The target is a DUF448 domain-containing protein from Actinomycetota.

Target sequence: MIPIRSCIACRKRENKTDLLRVVREGDRVVADSNNRKVGRGAWLHRRCFDTAVQRKSFERALKSESPLNLDSLKDFLAQK

Starting nanobody, numbered sequentially along the chain: EVQLVESGGGLVQAGGSLRLSCAASGSVSGIFIIGWYRQAPGKQRVVVASILSVGYLYYSNSVKGRFTISRDNAKNTVYLQMNSLKPEDTAVYYCWLEKHSGREYWGQGTQVTVSS

A model of the two together, with the target as the first chain:
């Protein structure tokens, strides 16, 4: 049985193996491709990144009152 | 359906410059990432530089400060300005893009050869 998660941007339910997990480290969003980082995670399709930025989905899901730094995640996405 | 055609490769001496172009045609909407990979003889294809749809520019460490990626939306063309070229930059350079749908497209590649 594979756990189901919803993408924080499009809200579609998927097997978690089809989603990228991210976590908050301070003011940064960091990719957790191996699902090993401790703490509150958020899940998204990598291709929903633009929508997540536009809708402030990272801040909402990761409980941030201010904009989060996405550079680490952008580097991760850009190195496909 | 997207077609990618690279041009601008060639032979150049170390320290020289080249400008690669990648013309995209067909269904060119919905691009999530567009950029350049290269493959040296006997090695794996690796990313050189890319542009995310949100405008973020990425460069591999080996080319930072020497290469510049840019995009002309009116011409549906992506460029790679390669300065201070080194023999280690010798490779086939491929244009590549991924749409938000997840579909990927590759050009046929253009050879860059840097002689010492």
């Amino acid at each position: 049985m594979i756990p189901i998660r919803s993408c924080i941007a499009c809200r579609k339910r998927e097997n978690k193996t089809d989603l990228l997990r991210v976590v908050r480290e301070g003011d940064r969003v960091v990719a957790d491709s191996n699902n090993r980082k401790v703490g509150r995670g958020a899940w998204l399709h990598r291709r929903c990144f633009d929508t997540a930025v536009q809708r402030k989905s990272f801040e909402r899901a990761l409980k941030s009152e201010s904009p989060l730094n996405l550079d680490s995640l952008k580097d991760f996405l850009a190195q496909k | 359906e997207v077609q990618l055609v690279e041009s601008g490769g060639g032979l150049v001496q170390a320290g020289g410059s080249l400008r690669l172009s990648c013309a995209a045609s067909g269904s060119v909407s919905g691009i999530f990432i567009i950029g350049w990979y290269r493959q040296a003889p006997g090695k794996q294809r690796v990313v050189v530089a890319s542009i995310l749809s949100v405008g973020y520019l990425y460069y591999s460490n080996s080319v930072k400060g020497r290469f510049t990626i840019s995009r002309d939306n009116a011409k549906n063309t992506v460029y790679l300005q390669m300065n201070s070229l080194k023999p280690e930059d010798t490779a086939v350079y491929y244009c590549w893009l991924e749409k938000h749908s997840g579909r990927e497209y590759w050009g046929q590649g253009t050879q860059v050869t840097v002689s010492s």

All structures and binding outcomes here are computed predictions, not laboratory measurements.

## Positions 98 and 100

What does E98Y/H100W do to the starting nanobody? Predicted binding is much weaker. In the binder's CDR3, Glu98 forms salt bridges with the target's Arg46 and Lys80, while His100 hydrogen-bonds to the target's Asp50. The variant cannot be placed reliably on the target. Losing a negative charge beside basic residues is a plausible cause, though the bulky tryptophan could also contribute. The starting design remains the reference.

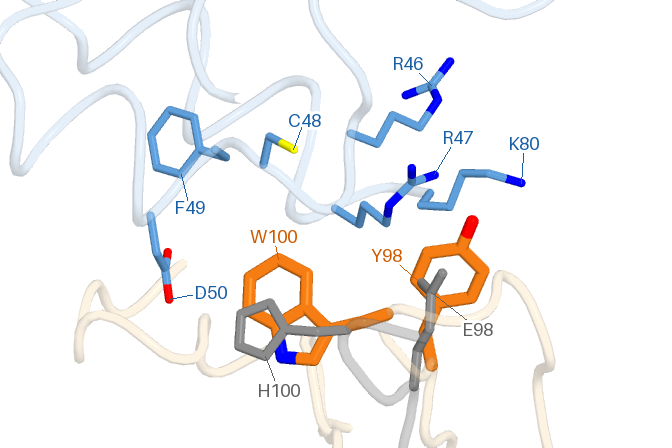
E98Y/H100W near the target's Arg46, Asp50 and Lys80, with old side chains in gray, new ones in orange and target residues in blue. The close-ups each come from a single predicted structure, whose polar contacts are dashed; the text counts only contacts that most of the models share.

## Position 53

How does S53K fare in CDR2? It comes out far behind in the prediction and is dropped. The binder's Ser53 hydrogen-bonds to the target's Asp50. Lysine might seem a natural partner for an aspartate, but no dependable complex emerges. Its long side chain probably cannot fit where a small hydroxyl does.

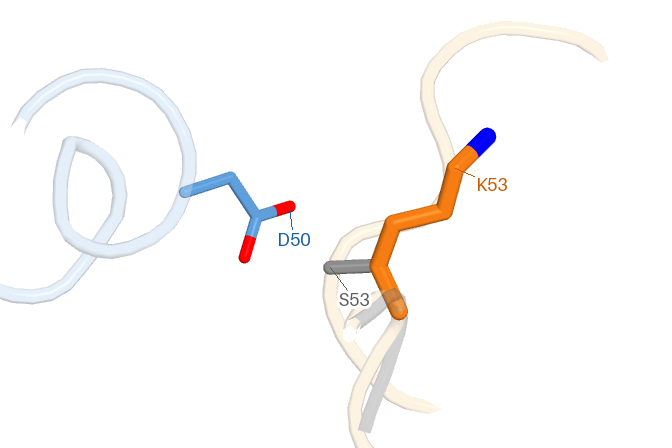
S53K beside the target's Asp50.

## Positions 32 and 50

What happens with F32I/S50V? The pair is predicted to diminish binding sharply, so the reference stands. The binder's Phe32, in CDR1, rests against the target's Arg46, Arg47 and Phe49, and its Ser50, in CDR2, hydrogen-bonds to the backbone of the target's Ala78. The mutations remove both a flat ring suited to arginine side chains and a hydroxyl. The variant's position on the target is uncertain, and either loss could be responsible.

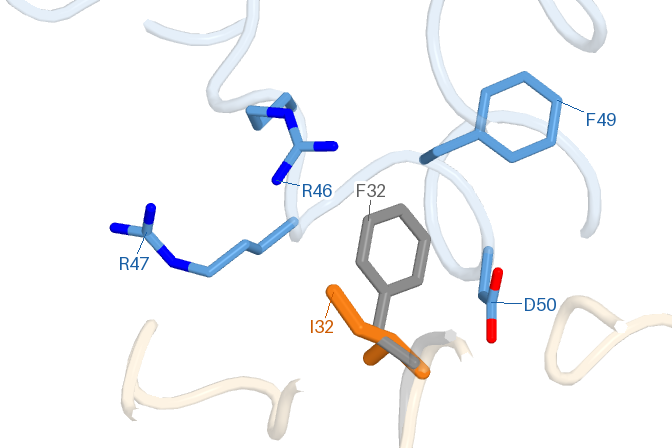
F32I, with the variant laid onto the reference's pose, near the target's Arg46, Arg47 and Phe49.

## Positions 54 and 58

How does the CDR2 pair V54I/Y58W compare? Predicted binding is stronger, and this candidate becomes the reference. Ile54 keeps valine's contacts with the target's Phe49 and Asp50 and also reaches its Lys74. Trp58 lies against the target's helical residues Asp75, Ala78 and Gln79, as tyrosine did. Both side chains offer more nonpolar surface and may cover the target more fully, but the gain cannot be assigned to either alone.

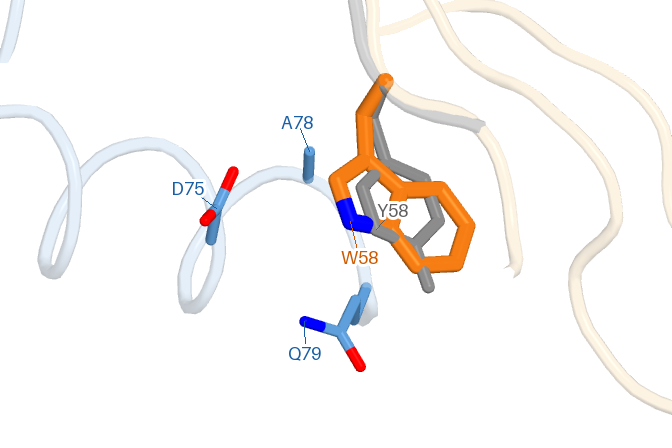
Y58W beside the target's Asp75, Ala78 and Gln79.

## Position 56

What is the effect of Y56F in CDR2? The candidate is a poorer predicted binder and is set aside. The binder's Tyr56 leans on the target's Lys74 and Asp75 and hydrogen-bonds to Asp75. Phenylalanine keeps the ring contacts and adds one with the target's Ala78, but has no hydroxyl to make the bond. That polar interaction appears to be worth more than the added contact.

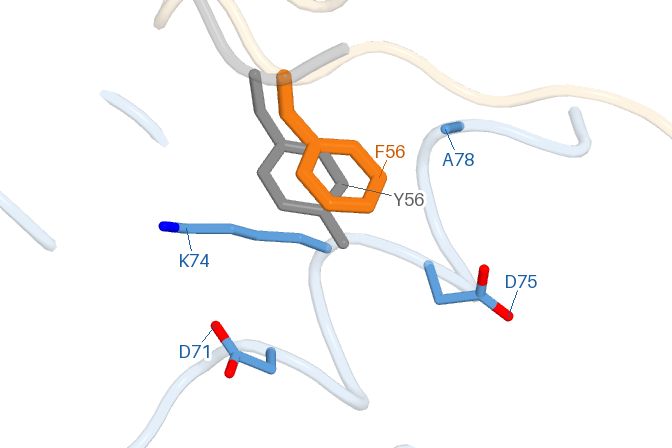
Y56F near the target's Lys74, Asp75 and Ala78.

## Positions 98 and 101

Where does E98Q/S101Q leave the design? Predicted binding is greatly reduced, and neither CDR3 mutation is kept. The binder's Gln98 still touches the target's Lys80, but the salt bridges to Arg46 and Lys80 are gone. Position 101 only grazes the target's Arg47, before and after. Since glutamine is nearly the shape of glutamate, the missing charge is the likeliest explanation, although the two mutations are not separated.

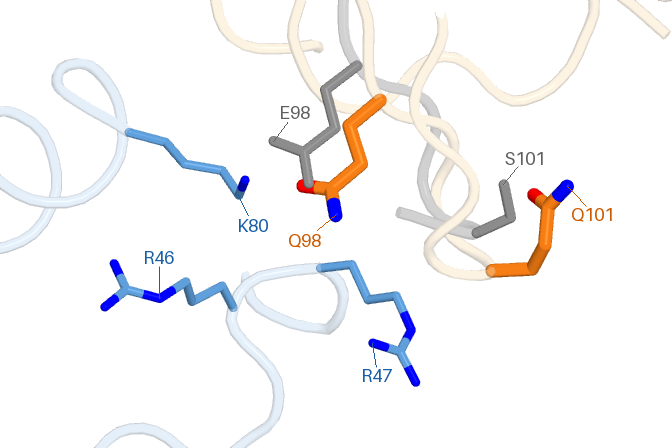
E98Q/S101Q near the target's Arg46, Arg47 and Lys80.

## Tyrosine at 54

What does I54Y bring to CDR2? It falls far behind the reference in the prediction, so isoleucine stays. The binder's Ile54 sits against the target's Phe49, Asp50 and Lys74. Tyrosine gives up Phe49 and Lys74, instead touching the target's Asp50 and Val53 and hydrogen-bonding to the Asp50 backbone.

Elsewhere, the binder's His100 gains contact with Asp50, but its Leu52 loses the target's Leu77 and its Glu98 no longer lies snugly against Lys80. The ring seems too large for isoleucine's spot, and a new hydrogen bond does not make up for the rearrangement.

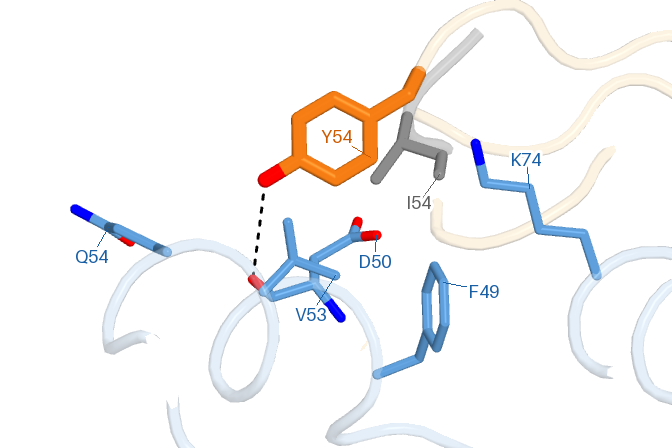
I54Y among the target's Phe49, Asp50, Val53 and Lys74.

## Position 28

How does V28T affect things? Predicted binding is essentially unchanged, and the reference keeps its valine. Neither valine nor the similarly shaped threonine at this CDR1 position makes a lasting contact with the target, so the added hydroxyl presumably has little to act on.

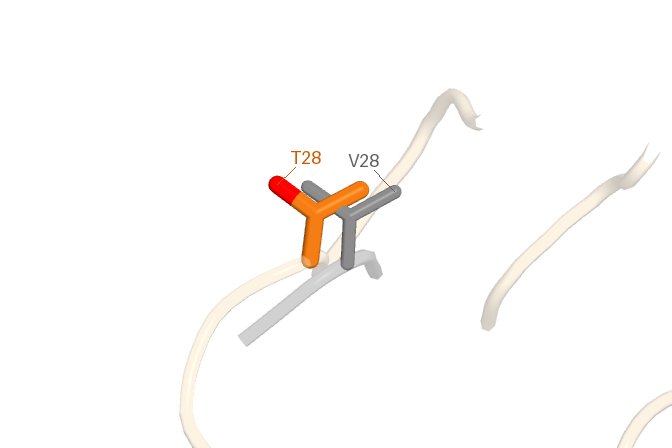
V28T, with no target residue close enough to be drawn.

## Phenylalanine at 54

What about I54F? Predicted binding is weaker, and the mutation is not adopted. Like isoleucine, the binder's Phe54 touches the target's Phe49, Asp50 and Lys74. The cost appears in other binder residues: Phe32 loses Phe49, and Leu52 loses Lys74. A rigid ring may hold its own contacts while nudging its neighbors away from theirs.

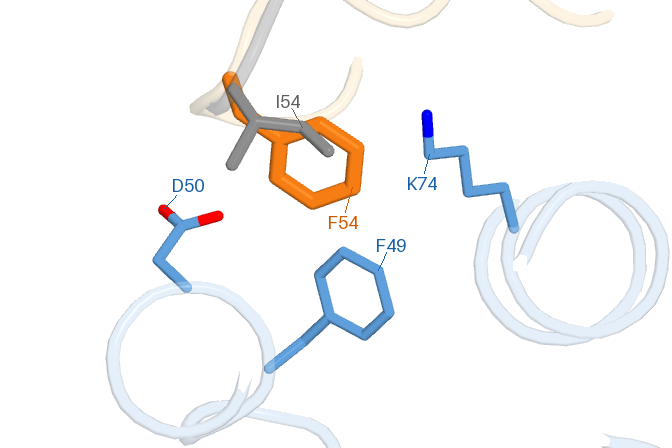
I54F beside the target's Phe49, Asp50 and Lys74.

## Positions 54 and 102

How does I54W/G102D turn out? It is a far poorer predicted binder, leaving the reference in place. The binder's Trp54 touches the target's Phe49 and Asp50 but not Lys74. The binder's Phe32 and Leu52 lose the same contacts as with I54F, and its Ser53 loses the hydrogen bond to Asp50.

In CDR3, Gly102 only brushes the target's Arg47, and Asp102 only brushes Arg46. Crowding at position 54 would fit this pattern, though replacing a flexible glycine may carry its own cost.

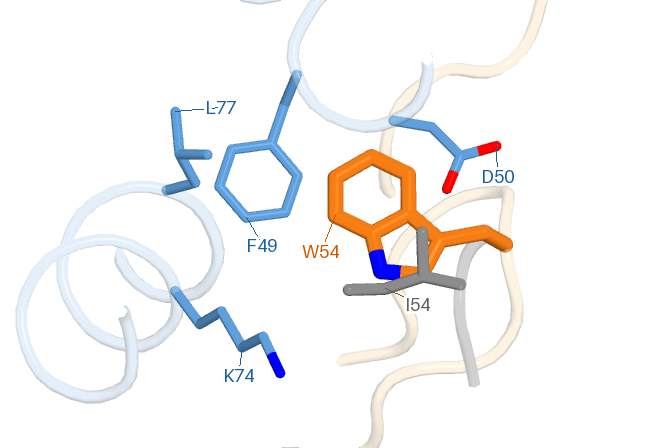
I54W near the target's Phe49, Asp50, Lys74 and Leu77.

## Positions 52 and 56

What follows from L52I/Y56L in CDR2? Predicted binding is much reduced, and both mutations are discarded. The binder's Leu52 nestles against the target's Lys74, Leu77 and Ala78, while its Tyr56 contacts Lys74 and hydrogen-bonds to Asp75. The variant yields no trustworthy arrangement to inspect. Isoleucine branches closer to the backbone, and leucine lacks tyrosine's ring and hydroxyl, so either could spoil the fit along this helix.

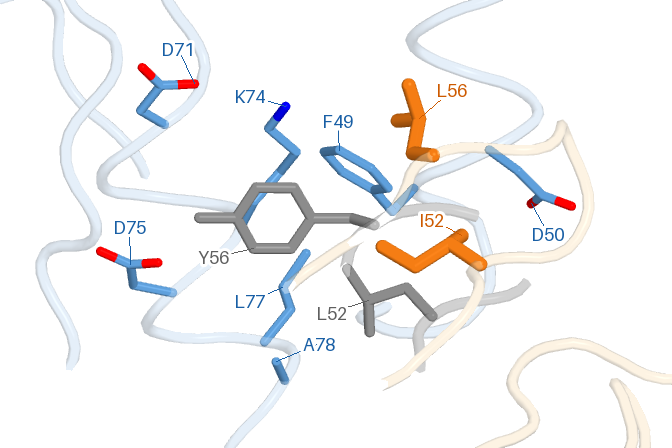
L52I/Y56L near the target's Lys74, Asp75, Leu77 and Ala78.

## Phenylalanine at 100

What does H100F do in CDR3? It is predicted to boost binding and joins the reference. By this stage, the binder's His100 hydrogen-bonds through the backbone to the target's Arg47. Phe100 preserves that bond, which needs no particular side chain, and lays its ring against the target's Asp50. The binder's Phe32 loses touch with the target's Phe49, but the slightly larger, less polar ring at 100 apparently more than compensates.

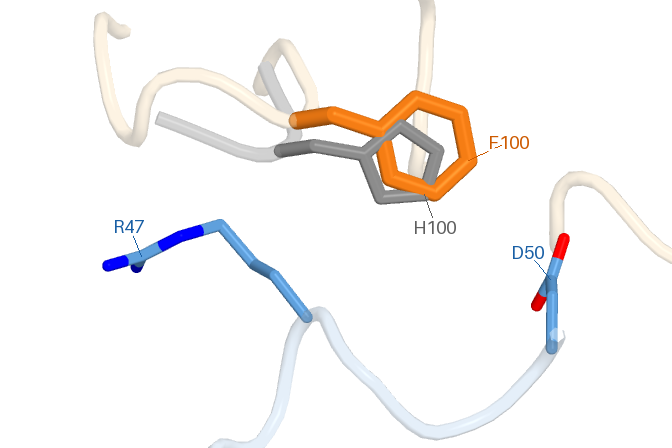
H100F beside the target's Arg47 and Asp50.

## Position 99

How does K99Y compare? It comes out about level in the prediction and is not carried forward. At this CDR3 position, lysine and tyrosine both make only glancing contact with the target's Arg47. Removing a positive charge near an arginine might look helpful, but the side chain is probably too peripheral to matter.

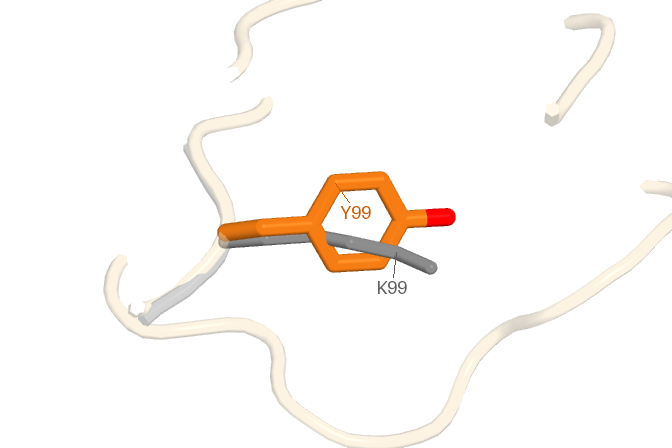
K99Y, with no target residue close enough to be drawn.

## Tryptophan at 54

What does I54W do on its own? Predicted binding is far weaker, so the reference retains Ile54. Isoleucine fits against the target's Phe49, Asp50 and Lys74, whereas the tryptophan variant has no reliable placement. On this reference, tryptophan causes a large drop without G102D. All the aromatic residues tried here fall behind isoleucine, which suggests that space is limited.

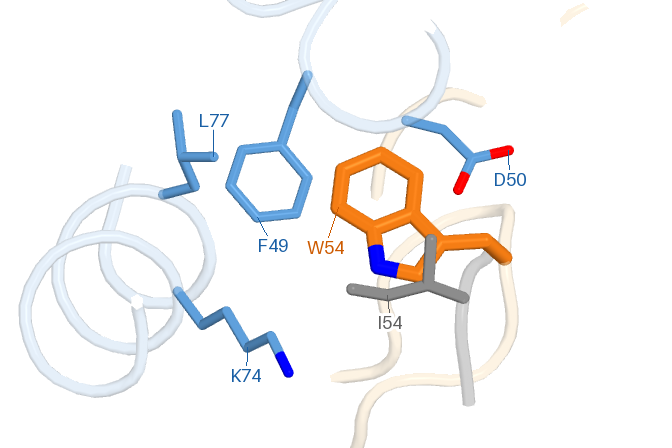
I54W alone, near the target's Phe49, Asp50, Lys74 and Leu77.

## Position 53 alongside Ile54, Trp58 and Phe100

How does S53K behave on the current reference? Predicted binding is again greatly reduced, and serine stays. The binder's Ser53 still hydrogen-bonds to the target's Asp50, and with lysine the complex once more cannot be modelled with confidence. The same result in both backgrounds suggests that size and geometry matter more here than complementary charge.

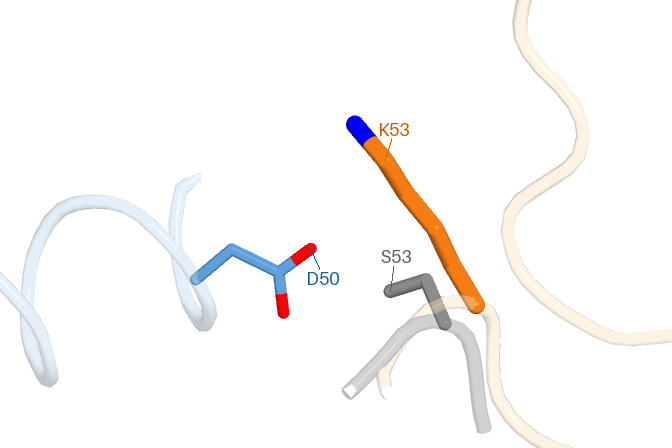
S53K on the updated reference, beside the target's Asp50.

## Positions 33 and 58

What comes of I33G/W58Y? The pair finishes far behind in the prediction and is not kept. The binder's Ile33, in CDR1, touches the target's Ala78, and its Trp58 covers Asp75, Ala78 and Gln79. How the variant would sit is unclear. Tyr58 is compatible with a well-defined complex in the starting design, so suspicion falls on glycine, which removes a hydrophobic side chain and loosens the backbone. This pair alone cannot confirm that.

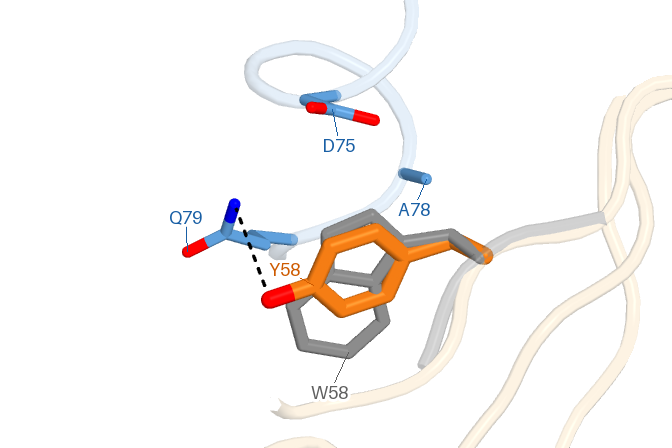
W58Y beside the target's Asp75, Ala78 and Gln79.

## Leucine at 33

What is the result of I33L? Predicted binding is improved, and the candidate becomes the reference. The binder's Leu33 touches the target's Ala78 just as isoleucine does, so the contacts do not explain the gain. Moving the branch farther from the backbone may simply allow a more comfortable fit.

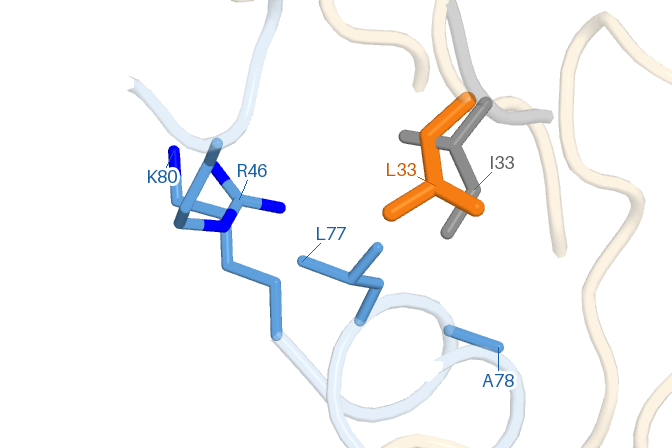
I33L near the target's Arg46, Leu77, Ala78 and Lys80.

## What this target wants from a binder

The best design carries I33L/V54I/Y58W/H100F. It comes out far ahead of the starting nanobody in the prediction, and its interface is modelled with confidence.

Final sequence: EVQLVESGGGLVQAGGSLRLSCAASGSVSGIFLIGWYRQAPGKQRVVVASILSIGYLWYSNSVKGRFTISRDNAKNTVYLQMNSLKPEDTAVYYCWLEKFSGREYWGQGTQVTVSS

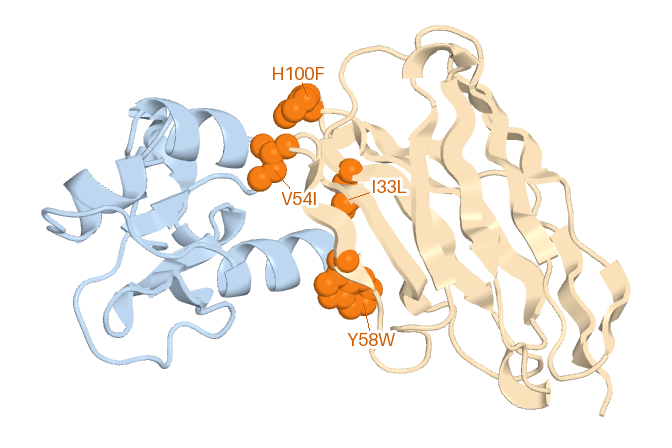
The final complex, with the target in pale blue, the binder in pale orange and the side chains that differ from the start as orange spheres.

Along the target helix from Lys74 to Gln79, the predictions favor nonpolar cover with well-placed hydroxyls. The binder's Leu33, Leu52 and Trp58 gather around Ala78, and its Ser50 hydrogen-bonds to that residue's backbone. Position 56 does better with tyrosine, which can bond to Asp75, than with phenylalanine.

At the target's basic loop residues, the predictions favor negative charge. The binder's Glu98 forms salt bridges with Arg46, Arg47 and Lys80, while its Phe32 rests against the arginines. Lys80 is also held by the binder's Glu104, Trp96 and framework Tyr37, none of which is varied here.

Around the target's Phe49 and Asp50, size seems decisive. The predictions favor a small hydrogen-bonding serine at binder position 53, a compact aliphatic isoleucine at 54 and a phenylalanine ring at 100.

They argue against lysine at 53, aromatic rings at 54 and removing the hydroxyl at 56. Paired mutations also caution, less conclusively, against neutralizing Glu98, putting glycine at 33, or disturbing Phe32, Ser50 and Leu52. The substitutions tried at the peripheral positions 28 and 99 make little predicted difference, while the gains come from modest changes to side chains already at the interface.